The binder covers a largely helical patch on a bacterial response regulatory domain-containing protein. The patch combines hydrophobic, polar and charged side chains, drawn from two separate stretches of the sequence.

Target sequence: MQIGVDSQRSIENKRVFVVESDEINSMGLQFMLADENETHVLSSVSAAIDKSQAWPPHLVLLGIGLIRSEGATLINLIKAAMNNVRILLVCDSADDSAVKAALAQGADGTLLTPLRIETVRRKVDSALGRAVPISIPVVRS

Starting minibinder, 85 residues: QRYYNEIEFVINPPKTPEEREDYEAFARAIIDNPDVAEVTLPVSGETLYVKHIRTREVPDGSVIFLLWVEDENGNEDVRIFVAKR

Predicted starting complex, target first:
């Protein structure tokens, strides 16, 4: 059984790290993104930096829990170790002080929960520099 | 009997009792028959089509279910739940 849609094989191959200590969140994001990206899950920034030496990512999805426990200096560590990487913070609110601190240190944006596949795809595609379809809701939902 | 007495919805949990009833009906249908192609939800009346499924057993014996679904309008979503004994 194939996972994903066959048309997605024409999409540019990009490398995405999911850096998240919560196993359920990391599995969910990997599940949503694996069809269009080479996706790796790491449970710590230290592990991500180590992996990036041989396999540099274009995008890091960083769980806000790691920022809360270890501080926004993790952003500086990621940027120092990974050239030209974009960083999206996985969080439940943009108004969170940890989120604000991480954005101030150079994170490139947020990926807000609840995680819906259309929103996750759109945010990731935008962060990777892919052409993002203009989405104007014209349906009754 | 093979009961799944407790289901925890994660990442995008239901916000209302009505939504929870639909989420639980979906989860139980999947648990009862992981090969099911579609589930019609009892409260909303919506039908969700199952595109992909992945499971993982965690150390405490619970099973995480990850499902890529599509509604009647072609809108895609992911449902994630933990089935606990």

On the target, Glu23, Ile24, Met27, Gly28, Gln30, Phe31, Met32, Ile117 and Arg121 form the helical part of the site, while Asp35, Pro114, Leu115 and Arg116 lie in loops. Nothing is measured in the laboratory: the structures and the effect of each mutation are computed predictions. Each mutant is built on, and compared with, the current lead, meaning the highest-ranked design up to that point.

## Mutant 1: positions 56 and 75

For the p.Arg56Ile + p.Asn75Thr mutant, predicted binding to the target deteriorates. The binder loses a positive charge on strand 3 and exchanges an amide for a branched, hydroxyl-bearing side chain on strand 5. Neither the starting design nor this mutant can be placed reliably on the target, so contacts cannot explain the difference.

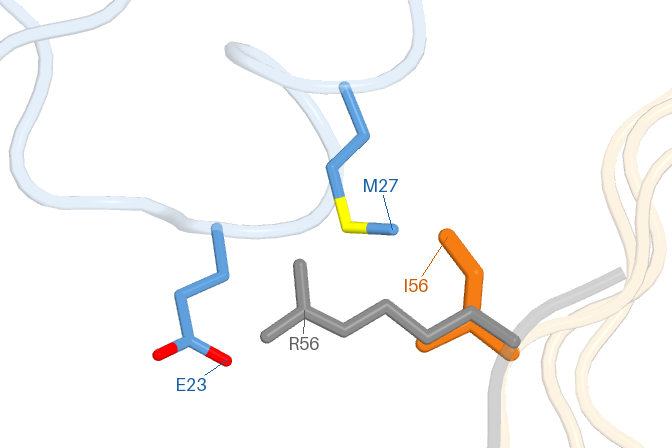
Binder mutation p.Arg56Ile, with the old side chain in gray, the new one in orange, and target residues Glu23 and Met27 in blue. Here and below, any dashes link polar atoms that lie close in one sampled model; the text counts only contacts that most of the models share.

## Mutant 2: positions 12, 66 and 76

In terms of modelled binding, p.Asn12Glu + p.Leu66Val + p.Glu76Asp is a step backward from the current lead. A binder loop gains a negative charge, and side chains on strands 4 and 5 each lose a carbon. The binding geometry remains uncertain, and no single mutation can be blamed.

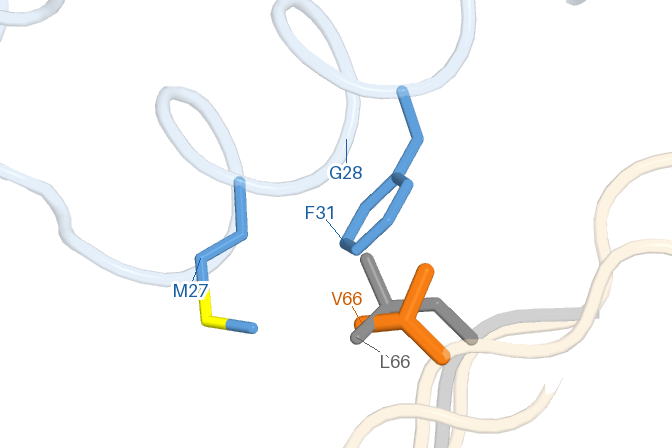
Binder mutation p.Leu66Val, with target residues Met27, Gly28 and Phe31.

## Mutant 3: positions 66, 76 and 80

After p.Leu66Arg + p.Glu76Arg + p.Ile80Pro, the binder is expected to lose affinity relative to the current lead. Strand 4 acquires a charge, while strand 5 takes both a charge reversal and a proline. Proline lacks the backbone amide hydrogen used in strand pairing and may disturb the sheet, although there is no dependable model of the complex to support this.

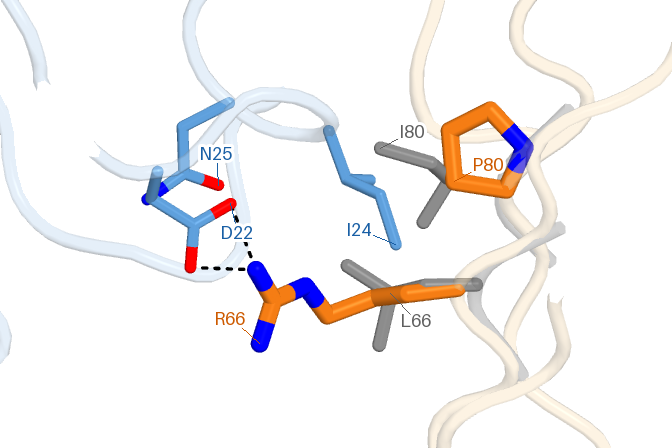
Binder mutations p.Leu66Arg + p.Ile80Pro, with target residues Asp22, Ile24 and Asn25 and the old binder superimposed on the new pose.

## Mutant 4: position 66

With p.Leu66Val alone, computed affinity is diminished against the current lead. Valine keeps this strand 4 position hydrophobic and generally suits a sheet, but it is shorter than leucine. Reach may therefore matter here, though the binder's placement is too uncertain to identify a lost contact.

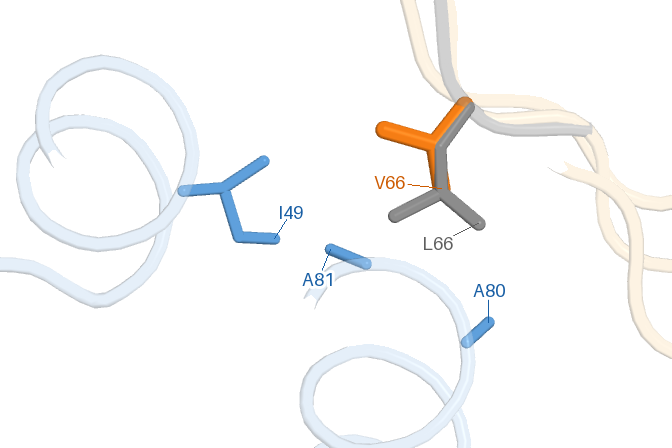
Binder mutation p.Leu66Val, with target residues Ile49, Ala80 and Ala81 and the old binder superimposed on the new pose.

## Mutant 5: position 66

Carrying p.Leu66Lys, the binder is predicted to attach to the target less firmly. Lysine offers the length that valine lacks, but it ends in a charge that is costly to bury. Although no trustworthy contacts are available, the two single mutants suggest that the position needs both size and nonpolar character.

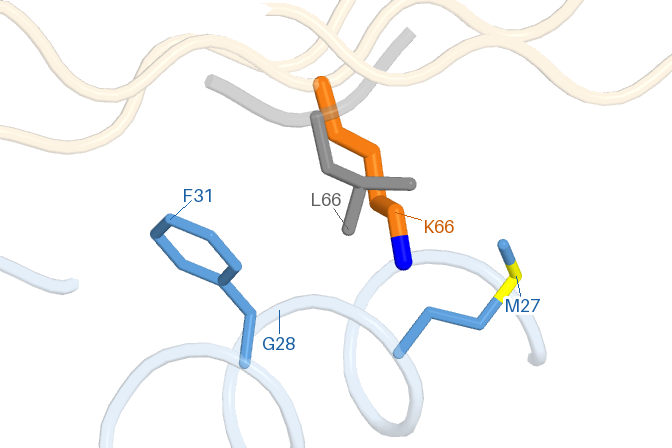
Binder mutation p.Leu66Lys, with target residues Met27, Gly28 and Phe31.

## Mutant 6: positions 54 and 66

For p.Arg54Tyr + p.Leu66Glu, binding is expected to deteriorate. An aromatic ring replaces a positive side chain on strand 3, and a carboxylate replaces the leucine on strand 4. The result fits a preference for nonpolar chemistry at binder position 66, but the mutations are not separated and the interface is still undefined.

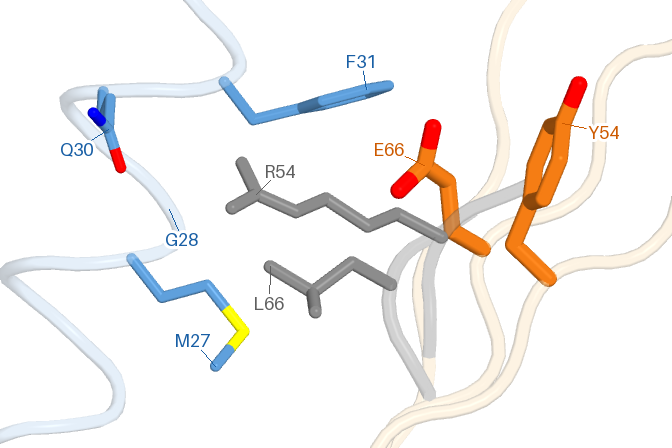
Binder mutations p.Arg54Tyr + p.Leu66Glu, with target residues Met27, Gly28, Gln30 and Phe31.

## Mutant 7: positions 11 and 66

In predicted binding, p.Ile11Arg + p.Leu66Phe falls behind the current lead. Phenylalanine is hydrophobic but broader and more rigid than leucine, and the arginine puts a charge in a binder loop. Either could be responsible, and the poorly determined complex does not distinguish between them.

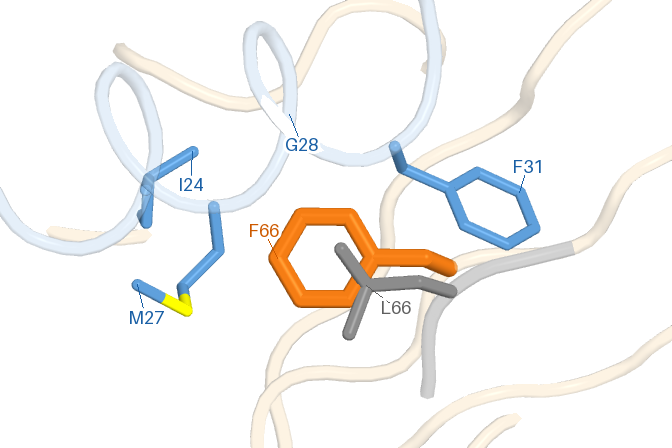
Binder mutation p.Leu66Phe, with target residues Ile24, Met27, Gly28 and Phe31.

## Mutant 8: position 10

After p.Val10Phe, the binder shows a computed loss of affinity. A larger hydrophobic side chain in this loop does not settle the binder into a definite orientation, so the loss has no explanation in contacts. The starting design remains the current lead.

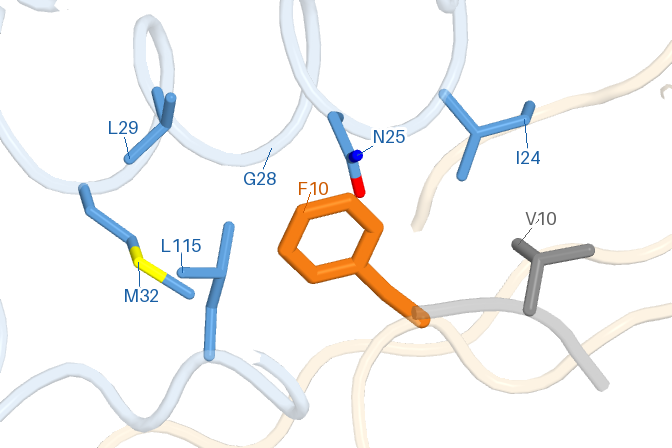
Binder mutation p.Val10Phe, with target residues Ile24, Asn25, Gly28, Leu29, Met32 and Leu115.

## Mutant 9: position 58

With p.Val58Arg, predicted affinity is improved over the current lead. The binder now takes up a well-defined position, in which Arg58 on strand 3 forms a salt bridge with target Glu23. Valine is short and uncharged and cannot make such a pair, so the new bridge plausibly helps to orient the sheet.

The model also allows other contacts to be read. Binder His52, Arg54, Leu66 and Val78 gather around target Phe31, and binder Glu76 pairs with target Arg121. This mutant becomes the current lead, and Arg58 is carried forward.

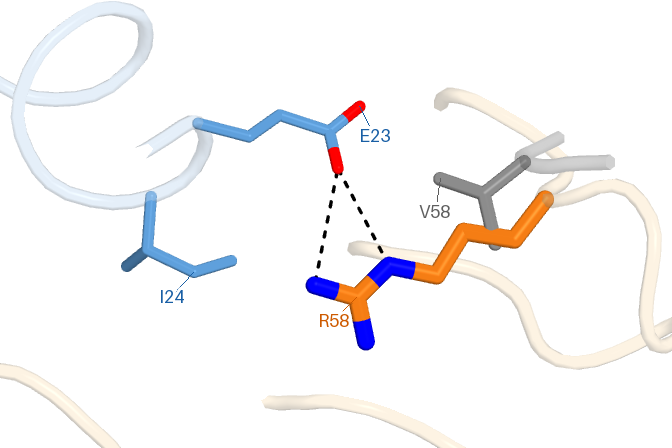
Binder mutation p.Val58Arg, with target residues Glu23 and Ile24.

## Mutant 10: positions 52, 54 and 76

Carrying p.His52Phe + p.Arg54Trp + p.Glu76Asp, the binder is expected to hold the target less firmly. In the current lead, binder His52 and Arg54 rest against target Phe31, with Arg54 also hydrogen-bonded to target Gln30, while binder Glu76 bridges to target Arg121. The mutant has no reliable placement. Two larger rings on strand 3 may crowd the target's phenylalanine, but their effect cannot be separated from that of the shorter acid.

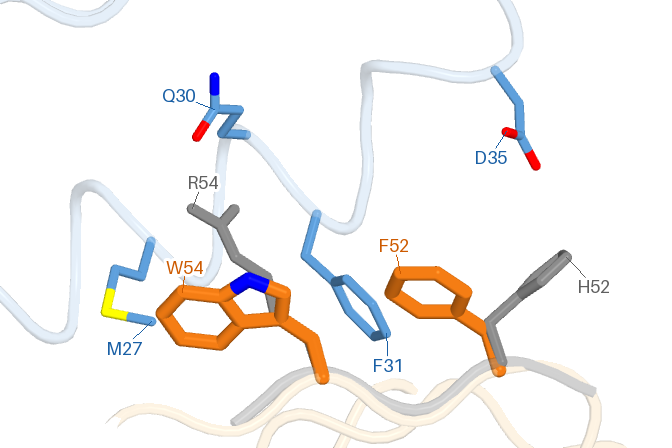
Binder mutations p.His52Phe + p.Arg54Trp, superimposed on the earlier design's pose, with target residues Met27, Gln30, Phe31 and Asp35.

## Mutant 11: positions 53, 54 and 78

For the p.Ile53Tyr + p.Arg54His + p.Val78Tyr mutant, modelled binding worsens. Binder Ile53 only grazes target Phe31 in the current lead, whereas Val78 on strand 5 fits against target Phe31, Met32 and Ile117. A tyrosine may be too large and polar for that hydrophobic cluster, and histidine at binder position 54 may not reach target Gln30. Both readings are tentative, because the mutant's orientation is uncertain.

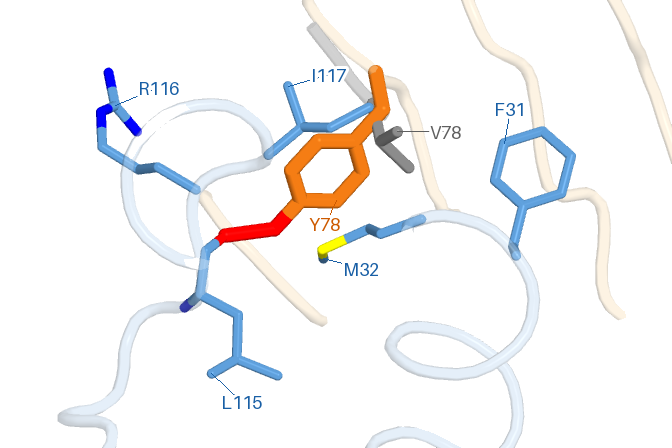
Binder mutation p.Val78Tyr, with target residues Phe31, Met32, Leu115, Arg116 and Ile117.

## Mutant 12: position 66

In terms of predicted binding, p.Leu66Val, now made alongside Arg58, is a large step backward from the current lead. Binder Leu66 lies against target Met27 and Phe31, and with valine the complex is no longer well defined. The shorter side chain probably leaves this hydrophobic surface poorly covered. The mutation is thus unfavorable on its own in two backgrounds.

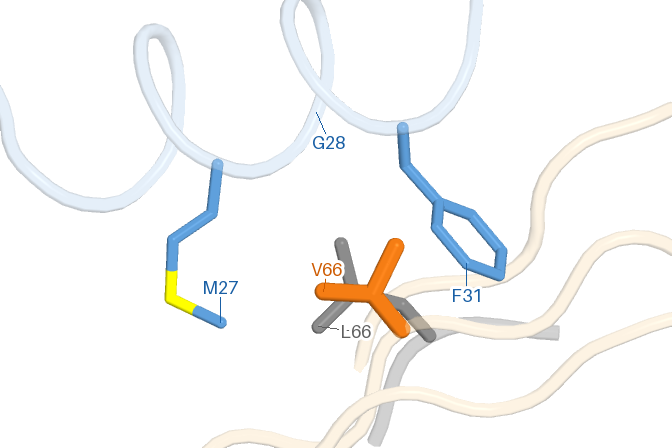
Binder mutation p.Leu66Val, with target residues Met27, Gly28 and Phe31.

## Mutant 13: positions 58, 76 and 80

After p.Arg58Tyr + p.Glu76Leu + p.Ile80Arg, the binder shows a large predicted loss of affinity. The first two mutations remove the charges that pair with target Glu23 and Arg121. The third introduces a charge on strand 5, where isoleucine lightly brushes target Ile24 and Gly28. No dependable binding geometry remains, and the missing salt bridges are a likely cause, though not an isolated one.

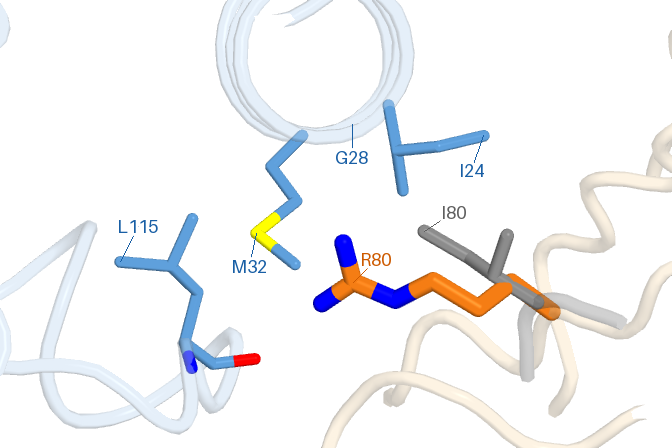
Binder mutation p.Ile80Arg, superimposed on the earlier design's pose, with target residues Ile24, Gly28, Met32 and Leu115.

## Mutant 14: positions 10 and 76

With p.Val10Lys + p.Glu76Asp, computed affinity is greatly improved over the current lead. In the binder loop, Lys10 leans on target Ile24 as valine does, presumably through the hydrocarbon part of its side chain. On strand 5, the shorter Asp76 gives up the salt bridge and makes only marginal contact with target Ile117 and Arg121.

These contacts do not account for so large a gain. Lysine may suit a partly exposed position, since it can cover a nonpolar surface while keeping its charge in water, but neither mutation is tested alone. Both pass into the new current lead.

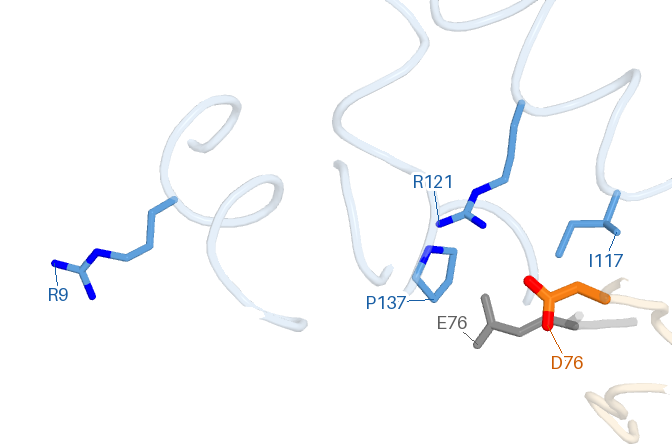
Binder mutation p.Glu76Asp, with target residues Arg9, Ile117, Arg121 and Pro137.

## Mutant 15: positions 11, 52 and 76

Carrying p.Ile11Ser + p.His52Arg + p.Asp76Glu, the binder is predicted to attach more firmly. Arg52 on strand 3 preserves the contact with target Phe31 and adds a salt bridge to target Asp35, a double role suited to its long stem and charged tip. Returning binder position 76 to glutamate restores the bridge to target Arg121.

In the binder loop, position 11 leaves target Ile24 and, as serine, just skims target Pro114 and Leu115. Binder Pro13 also comes to rest on target Pro114, which suggests that the loop shifts. Any of these changes could contribute, and all three mutations are kept in the current lead.

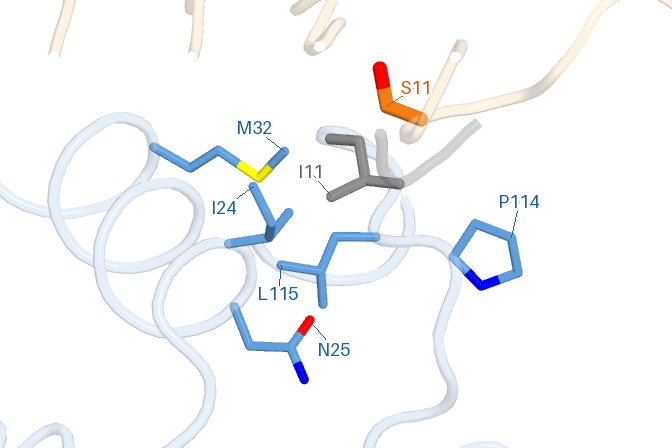
Binder mutation p.Ile11Ser, with target residues Ile24, Asn25, Met32, Pro114 and Leu115.

## Mutant 16: positions 54 and 67

For p.Arg54Ala + p.Leu67Val, predicted binding persists about unchanged. Alanine on strand 3 still meets target Phe31, but it loses the arginine's contact with target Met27 and its hydrogen bond to target Gln30. Position 67 on strand 4 scarcely reaches target Phe31 with either side chain. The hydrogen bond therefore appears dispensable, unless the two mutations offset each other. Neither is carried forward.

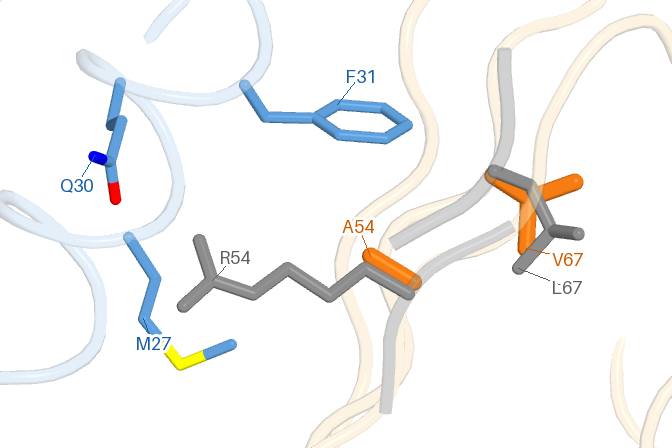
Binder mutations p.Arg54Ala + p.Leu67Val, with target residues Met27, Gln30 and Phe31.

## Mutant 17: positions 12, 52 and 68

In modelled binding, p.Asn12Trp + p.Arg52Ile + p.Trp68Tyr falls far behind the current lead. Trp68 on binder strand 4 spans target Phe31, Met32, Ile117 and Arg121, whereas the smaller tyrosine retains only a glancing contact with Phe31. Binder Asn12 lies against target Arg116, and binder Arg52 engages target Phe31 and Asp35, but neither replacement touches the target consistently.

The disturbance extends further: binder Arg54 and Val78 lose their packing with target Phe31 and Ile117, respectively, while binder Ile53 and Ile80 settle onto target Phe31 and Ile24. The sheet seems to shift across the site, although no one mutation can be assigned the effect.

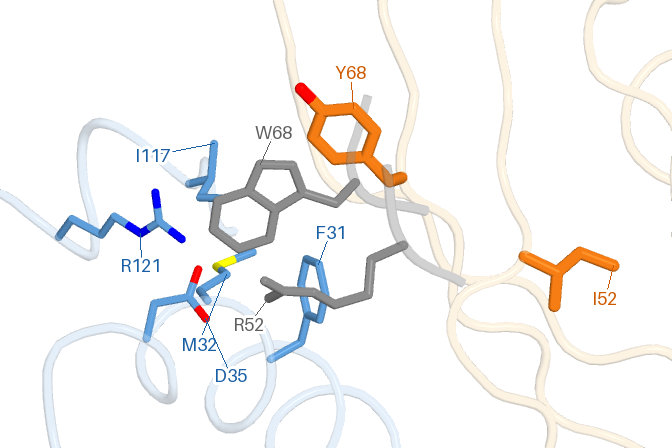
Binder mutations p.Arg52Ile + p.Trp68Tyr, with target residues Phe31, Met32, Asp35, Ile117 and Arg121.

## Mutant 18: positions 53 and 64

After p.Ile53Trp + p.Ile64Arg, the binder is expected to show a large drop in affinity. In the current lead, Ile64 on strand 4 nestles against target Glu23, Ile24 and Met27, while Ile53 on strand 3 is peripheral to target Phe31. Despite the nearby glutamate, arginine may fit poorly in this largely nonpolar spot, and the bulky tryptophan may add strain. The mutant cannot be placed reliably enough to tell.

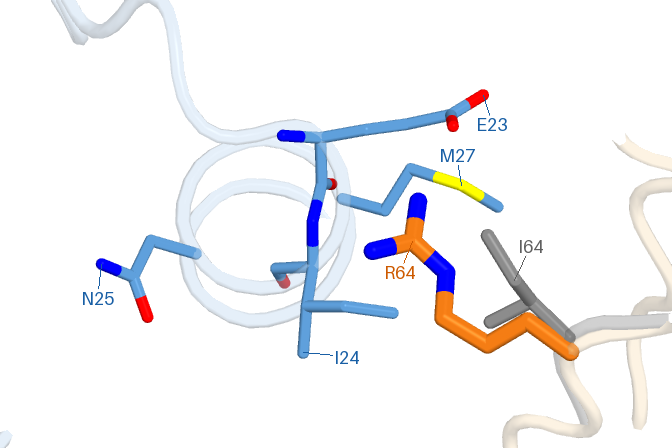
Binder mutation p.Ile64Arg, superimposed on the earlier design's pose, with target residues Glu23, Ile24, Asn25 and Met27.

## The resulting design and the target's preferences

Mutant 15 ranks highest overall. It differs from the starting design by p.Val10Lys + p.Ile11Ser + p.His52Arg + p.Val58Arg, its predicted binding is far better, and its interface is modelled with confidence.

Final sequence: QRYYNEIEFKSNPPKTPEEREDYEAFARAIIDNPDVAEVTLPVSGETLYVKRIRTRERPDGSVIFLLWVEDENGNEDVRIFVAKR

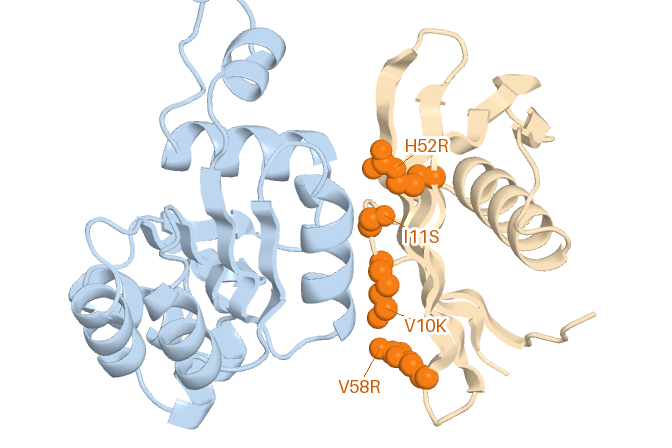
The whole final complex, with the target in pale blue, the binder in pale orange, and side chains that differ from the start as orange spheres.

The predictions favor a sheet that presents closely fitted hydrophobic side chains to target Ile24, Met27, Phe31, Met32 and Ile117. Binder Ile64, Leu66, Trp68 and Val78 provide this center, with branched aliphatic side chains beside one broad aromatic ring system. The evidence is most direct for Leu66, where valine and lysine are each unfavorable alone; the other three are only varied in combination.

Around this center, the models favor long side chains of complementary charge. Binder Arg56 and Arg58 pair with target Glu23, binder Arg52 with target Asp35, and binder Glu76 with target Arg121. Only Arg58 has an isolated benefit, and the bridge from position 76 is absent in one greatly improved mutant. Binder position 54 appears to tolerate alanine. In the binder loop, Lys10, Asn12 and Pro13 cover target Ile24, Arg116 and Pro114, respectively, although binder Lys15 sits near the like-charged target Arg116, a possible repulsion that remains untested.

The predictions argue against shortening or charging the hydrophobic center. More tentatively, they also disfavor crowding target Phe31 with extra aromatic rings and removing the arginines that face the target's acidic residues.